Designing an antibody Fv against a Cytophagales nucleotidyltransferase domain-containing protein

This site asks a binder to cover exposed hydrophobic side chains while accommodating the charged groups beside them. The target, a nucleotidyltransferase domain-containing protein from Cytophagales, presents greasy helix and strand surfaces bordered by acidic residues and arginines.

Target sequence: MTSLQQITSEFKQSMLRLYGDQLAQVILYGSYARGDYNAESDVDLAVVLHIERVERWREVERIAPVVVDLSVKYNCLISPIVLEASRLNGSQNLFIRHVRQEGIAL

Starting Fv, numbered sequentially along each chain: VH: QVQLQQPGAEVVKPGASVRLSCKASGYIFTSYRMNWVKQRPGQGLEWIGNIDPDDGDTNHNEKFKSKATLTADTSSSTAYMQLSSLTSDDSAVYYCARQNNFFYMLPYWGQGTTLTVSS VL: DVQMTQSPASLSVSVGETVTITCRASENSRYFNAWYQQKQGKSPQLLVYAAKVLYAGVPSRFSGSGSGTQYSLKINSLQSEDFGSYYCQHFYGDLSTFGSGTKLEIK

Co-folded model of the target and the binder:
């Protein structure tokens, strides 16, 4: 199992524990999803929630201990974002479109 | 690789404006905020502000709110900072730096542009 | 704006010594803090973030600690390449502030 597979599996399991039924999906995107990463590349993750409005500071504070632990364990830069499931499906935002088109559901 | 390319130097006259550029490559430009940082000779780092290239949203250090205008051109993957009403106090090195989305720290920096305001 | 106090302003030490640099902020940055090294004539380089996480490629002689409004950077067994300037940075929302810096000089 590659370090990426270990990171994404452990991250997803932690999100399931934190959010339960509120978790819609976890998506890998960016250079690791495209396959053009290097050793200094971010592991870009989207945490998609069944919440009408995400308050970023609240969710970052909740997720941060997991990110810190995994970053120390795997010595890599892990960069999750949090977004509403409705925004993922409906938004024409260029970033969201990239997540929809390039992302790998985990 | 993430790279942020800045011109090495700019020389301008007092009272003029200048537009500094930061060309990004190696990542999706619209996915991360771009930050700007000032460093006068022999001085520390001063945070100027940041921009979300996706929607143009900006934040500024209050000190620089009227001095610096931040923009981004997604078609060229280039962030810009315009500095207005230049004085000798504006002579400094100006860095661009790409922000991390989760912890906001700055893992990637340009090499800086040395701005000289000279009469 | 968040105010940052970084100490000491300068420090003269020998290779092999251990140093600690401190940053105190007017507000709690929680996880939104970082330490940077800047060698003369070069761009800053990220060392530590989220109080204690070492950035990839940074030697293990660097470590970070702290919580609340006070954070520290420690350099064990200082090497000749570690001389230069060090800065802390905190974010509060989308706004940020750097500490005043610490110049680390060879004794």
């Amino acid at each position: 199992m590659t370090s990426l597979q270990q990171i994404t599996s452990e991250f997803k399991q932690s999100m399931l524990r934190l959010y339960g039924d509120q978790l819609a999906q976890v998506i890998l995107y960016g250079s690791y999803a495209r396959g053009d990463y290097n050793a200094e590349s971010d592991v870009d993750l989207a945490v998609v929630l069944h919440i009408e409005r995400v308050e970023r500071w609240r969710e970052v504070e909740r997720i941060a201990p997991v990110v810190v632990d995994l970053s120390v364990k795997y010595n890599c830069l892990i960069s999750p974002i949090v977004l509403e499931a409705s925004r993922l499906n409906g938004s024409q935002n260029l970033f969201i479109r990239h997540v929809r088109q390039e992302g790998i559901a985990l | 690789q993430v790279q942020l390319q800045q011109p090495g130097a700019e020389v301008v006259k007092p009272g003029a404006s200048v537009r500094l550029s930061c060309k990004a490559s190696g990542y999706i430009f619209t996915s991360y905020r771009m930050n700007w940082v000032k460093q006068r000779p022999g001085q520390g780092l001063e945070w100027i502000g940041n921009i979300d290239p996706d929607d143009g949203d900006t934040n500024h250090n209050e000190k620089f709110k009227s001095k610096a205008t931040l923009t981004a051109d997604t078609s060229s993957s280039t962030a810009y900072m315009q500095l207005s009403s230049l004085t000798s106090d504006d002579s400094a090195v100006y860095y661009c730096a790409r922000q991390n989305n989760f912890f906001y720290m700055l893992p990637y920096w340009g090499q800086g542009t040395t701005l000289t305001v000279s009469s | 704006d968040v105010q940052m106090t970084q100490s000491p302003a300068s420090l003269s030490v020998s290779v092999g010594e251990t140093v600690t640099i401190t940053c105190r902020a007017s507000e709690n940055s929680r996880y939104f803090n970082a330490w940077y090294q800047q060698k003369q004539g070069k761009s800053p380089q990220l060392l530590v973030y989220a109080a204690k996480v070492l950035y990839a490629g940074v030697p293990s002689r660097f470590s970070g600690s702290g919580s609340g409004t006070q954070y520290s950077l420690k350099i064990n067994s200082l090497q000749s390449e570690d001389f230069g300037s060090y800065y802390c940075q905190h974010f509060y929302g989308d706004l940020s502030t750097f500490g005043s810096g610490t110049k680390l000089e060879i004794k």

All structures and outcomes here are computed predictions, plausible but untested by experiment. Each design modifies the best so far, called the parent.

1. Heavy-chain T30I and N100H replace a threonine grazing target L94, F95 and H98 and a CDR-H3 asparagine hydrogen-bonded to target S79. The pair is predicted to be advantageous and carries forward. I30 packs against L94 and F95, while H100 keeps the S79 bond, contacts target L77 and bonds to the I78 backbone. Either added hydrophobic contact or the polar ring's fit could explain the gain.

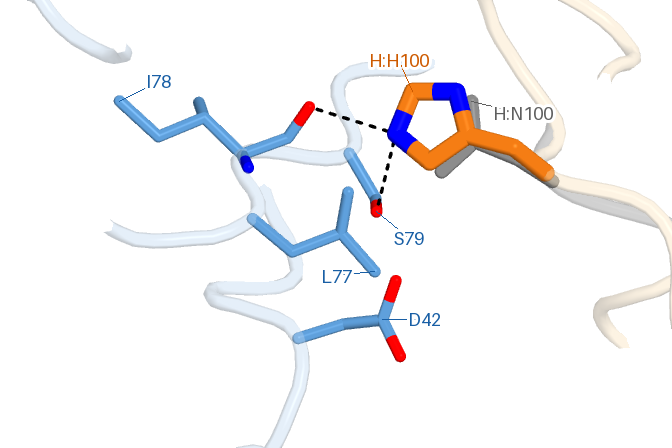
Heavy-chain N100H near target L77, I78 and S79, with the old side chain gray, the new orange and target residues blue. Only one of the repeated predictions is pictured each time, with dashes for its possible hydrogen bonds; some don't hold up in repeat predictions, and the text doesn't count them.

2. Heavy-chain R98H and light-chain R30S replace arginines salt-bridged to target D42 and E61, respectively. The calculation strongly disfavors this design. Neither replacement holds a contact, suggesting that at least one charge pair matters.

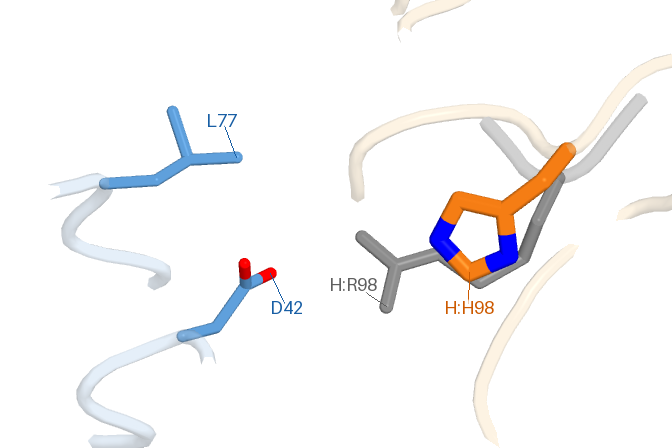
Heavy-chain R98H with target D42 and L77.

3. Heavy-chain S31F changes a CDR-H1 serine against target F95; light-chain K52D and Y55F change residues skimming target V68 and contacting L77, respectively. This better predicted binder becomes the parent. F31 spreads across target Y29, G30, F95 and H98, plausibly supplying useful aromatic packing, though its contribution is not isolated. F55 retains L77, and D52 has no stable partner. Heavy-chain V2 and G26 gain backbone hydrogen bonds to target E40 and N38, while light-chain R30 loses its salt bridge.

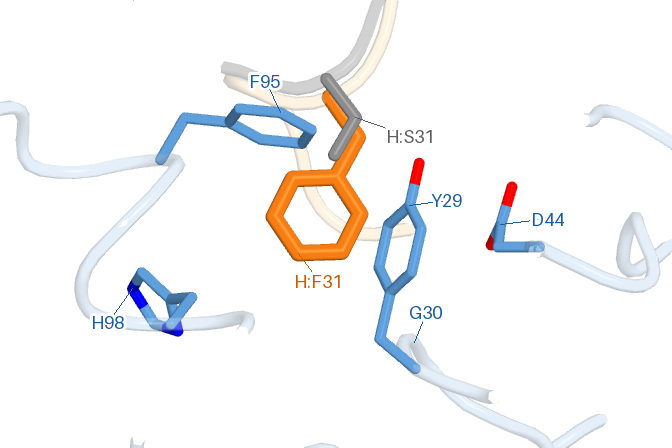
Heavy-chain S31F with target Y29, G30, F95 and H98.

4. Heavy-chain I28T, F31L and Y104G alter residues touching target G30 and R34, the F95 patch, and R56, respectively. The swaps are predicted to be tolerated, without gain, so the parent stays. T28 hydrogen-bonds to R34, L31 keeps only target Y29 and F95, and G104 loses the R56 hydrogen bond. Gains and losses may cancel.

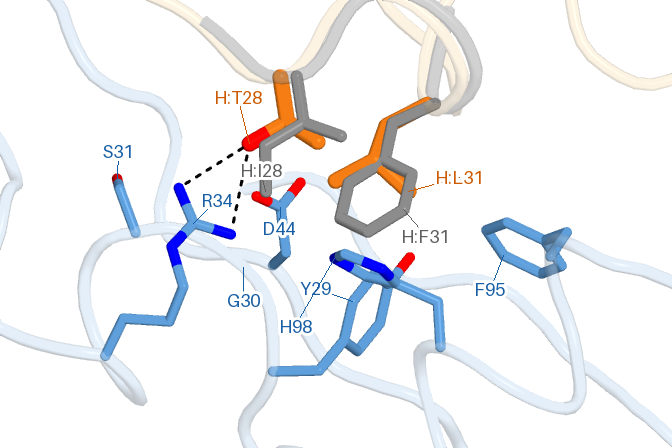
Heavy-chain F31L and I28T with target Y29, R34 and F95.

5. Heavy-chain F31Y changes the ring on target F95, while heavy-chain Y32Q and light-chain S29A replace hydrogen-bond partners of target D44 and E61. A much weaker binder is expected. Y31 gains a bond to target E102, but Q32 only brushes D42 and D44, and A29 disengages. The lost bonds probably outweigh the new one.

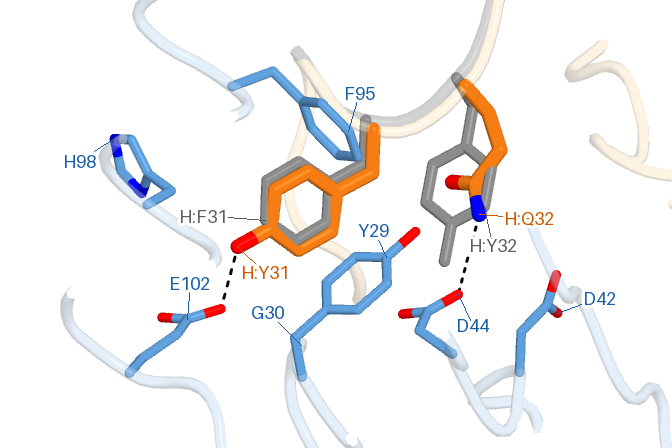
Heavy-chain F31Y and Y32Q with target D42, D44, F95 and E102.

6. Heavy-chain Y32L and light-chain Y31D replace tyrosines on target D42 and D44 and on the E61–V68 helix stretch; light-chain G93L sits marginally against target W57. The combination is predicted to be very damaging. L32 and D31 lose contact, and L93 stays marginal. Leucine cannot hydrogen-bond to a carboxylate, and aspartate likely suits a greasy, partly acidic helix poorly.

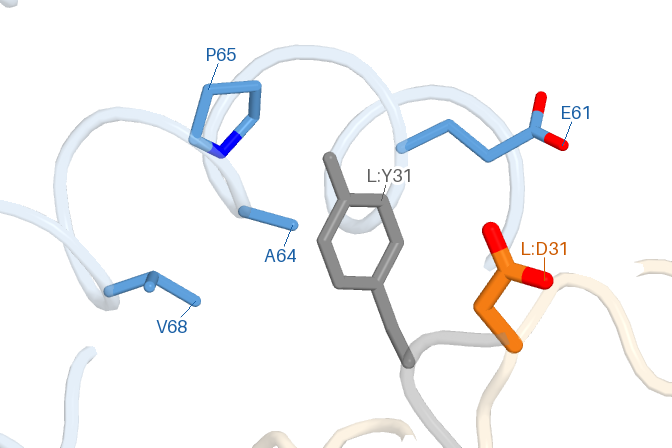
Light-chain Y31D with target E61, A64, P65 and V68.

7. Heavy-chain F31W and D54S alter the ring on target F95 and a hydrogen-bond partner of target N93, alongside light-chain Y31I on the target helix. This is a far poorer predicted binder. W31 keeps the same partners, S54 loses the N93 bond, and I31 contacts only target V60 and A64. Reduced helix coverage or tryptophan's bulk may be responsible.

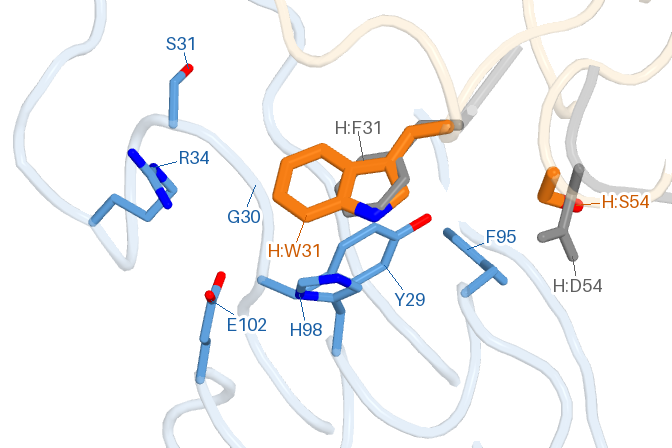
Heavy-chain F31W and D54S with target Y29, F95 and H98.

8. Heavy-chain I30L, D54L and N101F change contacts with target L94, N93 and I81, respectively. The design is heavily disfavored by the calculation. L30 nearly leaves L94, L54 packs without a hydrogen bond, and F101 adds target R56 and F95. The bonds to target E40 and N38 disappear, so accommodating these shapes may disturb the interface's edge.

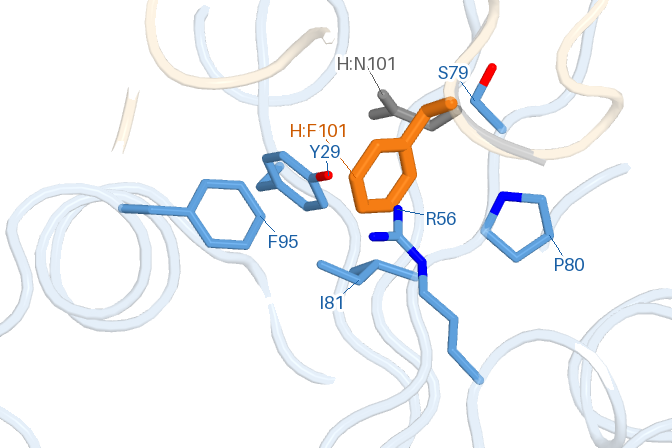
Heavy-chain N101F with target R56, I81 and F95.

9. Heavy-chain F31H changes the ring on the target's F95 patch, and light-chain A50F enlarges a residue grazing target V68. Predicted binding is much weaker. H31 loses target G30 and H98; F50 reaches target A64 as light-chain Y31 leaves it. Poorer packing by histidine and competition between light-chain rings are both plausible.

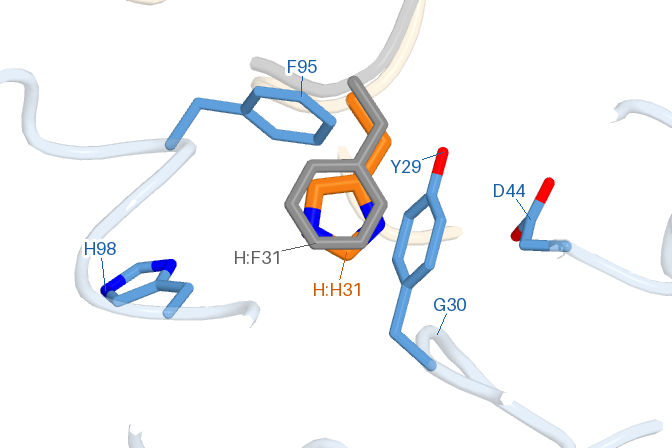
Heavy-chain F31H with target Y29, G30, F95 and H98.

10. Heavy-chain Y32T shortens the partner of target D42 and D44. Light-chain F32G removes a ring on target W57 and V60, and light-chain A56M changes a slight contact with target N75. Together they are predicted to be severely damaging. No replacement holds a contact, probably because threonine and glycine cannot span the gaps the rings fill.

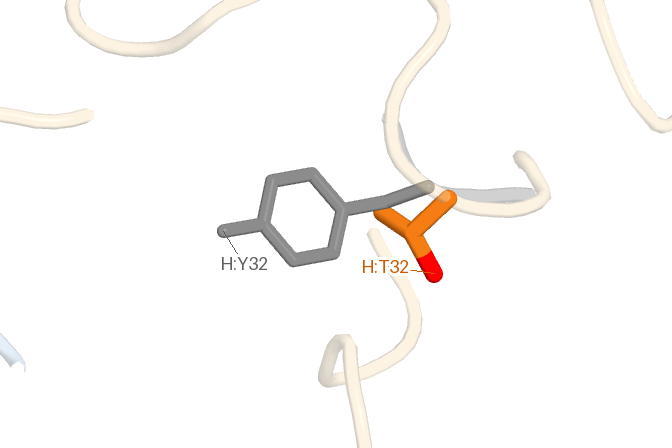
Heavy-chain Y32T, with the old binder overlaid on the new pose and no target residue near enough to draw.

11. Heavy-chain D54G and R98M replace the side chains bonded to target N93 and salt-bridged to target D42. The calculation disfavors the pair. G54 gains a backbone bond with target L94, but M98 finds no steady partner. As in design 2, losing the positive charge is a likely cost.

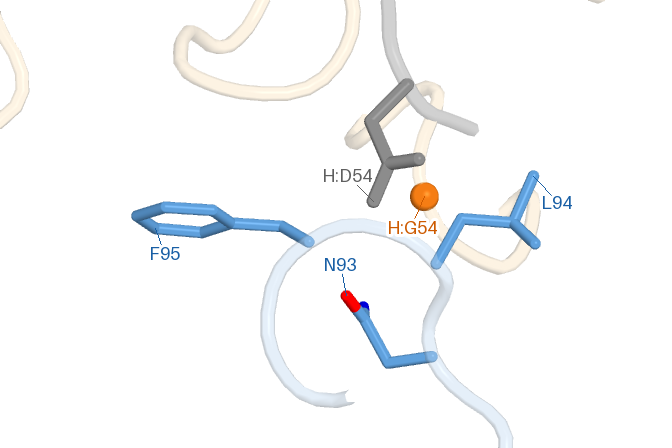
Heavy-chain D54G with target N93, L94 and F95.

12. Heavy-chain H100V replaces the ring bonded to target I78 and S79, and light-chain G93E alters a glancing contact with target W57. The result is expected to be a much weaker binder. V100 retains only target L77, while E93 remains peripheral. This suggests the strand needs hydrogen bonds as well as packing, although the added charge could contribute.

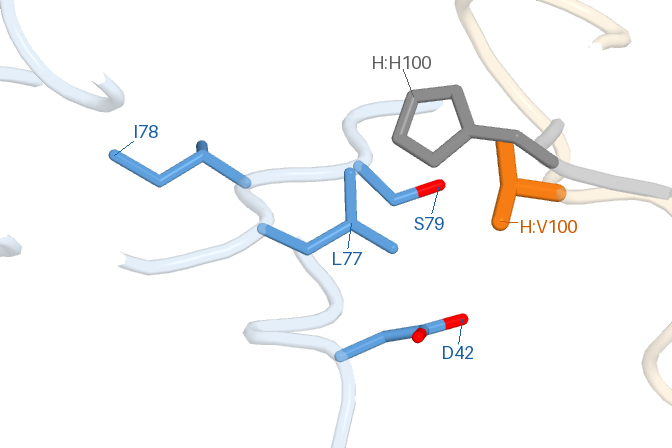
Heavy-chain H100V with target L77, I78 and S79.

13. Heavy-chain Y108M replaces a tyrosine touching target L77 and bonded to the E40 backbone; light-chain F32Y adds a hydroxyl to the ring on target W57 and V60. The calculation ranks this far below the parent. M108 disengages, Y32 merely grazes target E61, and the pose shifts. Lost anchoring or a hydroxyl against nonpolar surface could explain it.

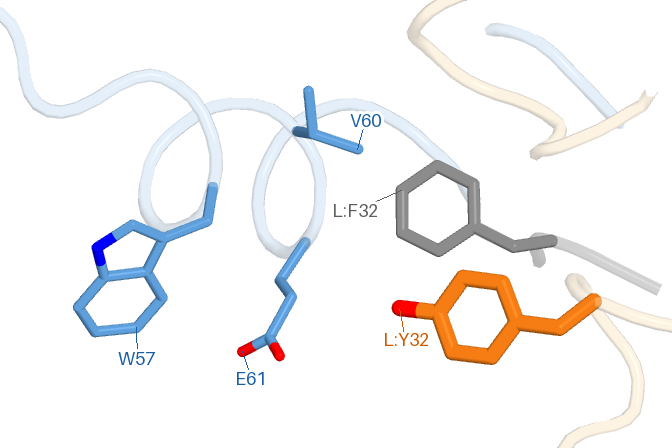
Light-chain F32Y with target W57, V60 and E61.

14. Heavy-chain F103Y changes a CDR-H3 ring on target A64, V67 and V68, and light-chain Y49R a framework ring on target L77. The swaps are predicted to be highly damaging. Both replacements hydrogen-bond to target S71, and Y103 also bonds to target backbone, but the Fv moves and loses its backbone bonds to target E40 and N38. Satisfying the new polar groups may compromise the overall fit.

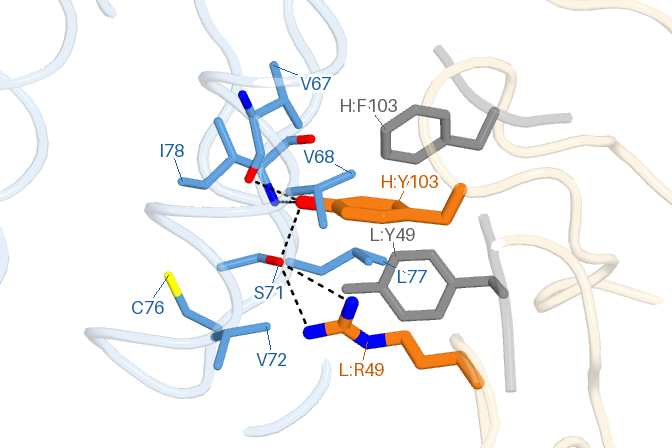
Heavy-chain F103Y and light-chain Y49R with target V67, S71 and L77.

15. Heavy-chain Y32F removes the hydroxyl from target D44's partner, while heavy-chain F102V and F103G shrink the rings covering the target's V60–V68 stretch. A far poorer predicted binder results. F32 leaves the acids, V102 loses target V60 and I63, and G103 loses contact. The pose shifts, plausibly because the hydrophobic center is underfilled.

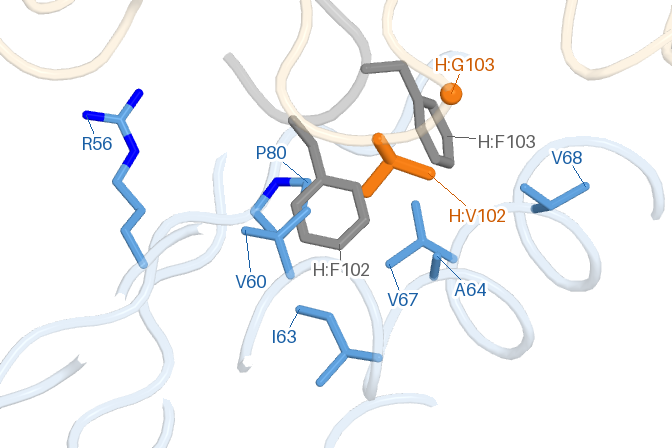
Heavy-chain F102V and F103G with target V60, I63, A64 and V67.

16. Heavy-chain I28T and D54S replace an isoleucine against target G30 and R34 and the CDR-H2 aspartate bonded to target N93. The calculation favors this design, which becomes the parent. T28 hydrogen-bonds to R34, S54 keeps packing against target F95 without the N93 bond, and heavy-chain F31 reaches target E102. Threonine may suit arginine's polar end better, though either swap could supply the gain. Their companion swaps in designs 4 and 7 may mask a benefit.

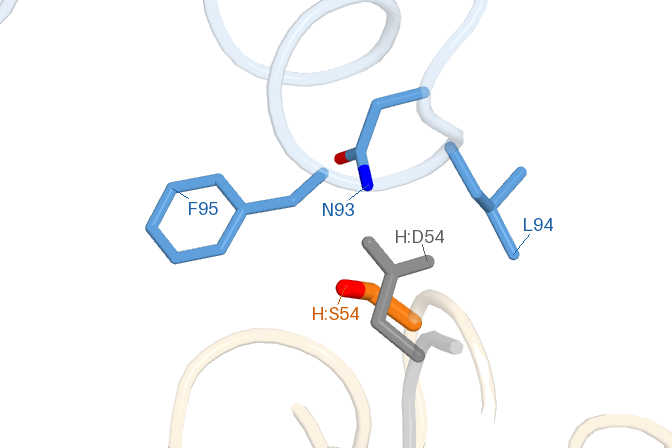
Heavy-chain D54S with target N93, L94 and F95.

17. Heavy-chain N101F, F102W and F103M rework the CDR-H3 segment on target I81 and the hydrophobic helix. The design is expected to bind much more weakly. F101 adds target R56, but W102 loses target I63, A64 and V67, and M103 scarcely reaches V68. Heavy-chain H100 also loses its bond to target S79. Shape apparently matters here beyond hydrophobicity alone.

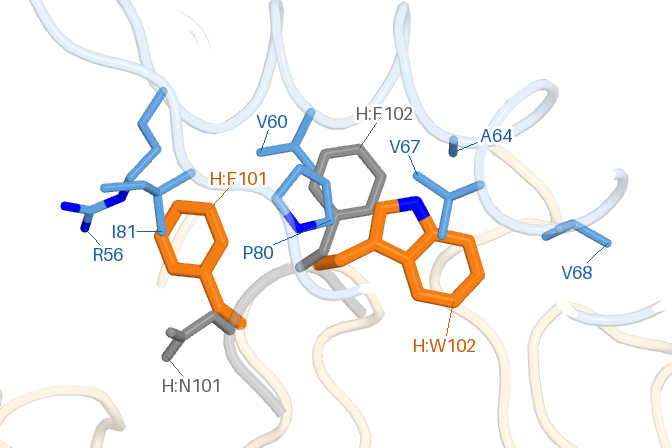
Heavy-chain F102W and N101F with target R56, V60, P80 and I81.

Design 16 is the best overall and a far better predicted binder than the start. It carries heavy-chain I28T, T30I, S31F, D54S and N100H, plus light-chain K52D and Y55F.

Final Fv: VH: QVQLQQPGAEVVKPGASVRLSCKASGYTFIFYRMNWVKQRPGQGLEWIGNIDPSDGDTNHNEKFKSKATLTADTSSSTAYMQLSSLTSDDSAVYYCARQHNFFYMLPYWGQGTTLTVSS VL: DVQMTQSPASLSVSVGETVTITCRASENSRYFNAWYQQKQGKSPQLLVYAADVLFAGVPSRFSGSGSGTQYSLKINSLQSEDFGSYYCQHFYGDLSTFGSGTKLEIK

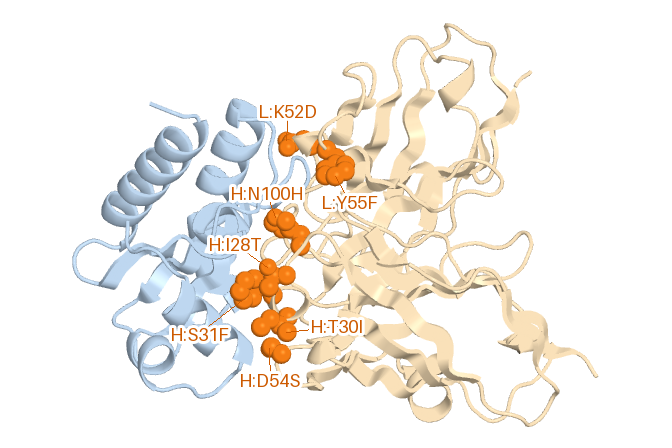
The final complex, with the target pale blue, the binder pale orange and side chains differing from the start as orange spheres.

The predictions favor closely fitted aromatic rings on this target's hydrophobic surfaces: heavy-chain F102 and F103 with light-chain Y31 and F32 along the V60–V68 helix, and heavy-chain F31, supported by I30, on the F95 patch. They also favor specific polar partners: heavy-chain R98 for target D42, Y32 for target D44, H100 for target I78 and S79, and Y108 for the target E40 backbone. Small polar residues suit heavy-chain 28 and 54, while heavy-chain Y104 appears more dispensable.

Because the swaps come in groups, these assignments remain inferences. The predictions argue against removing the partners of target D42 and D44, resizing the central rings, or adding hydrogen bonds at the expense of the overall pose.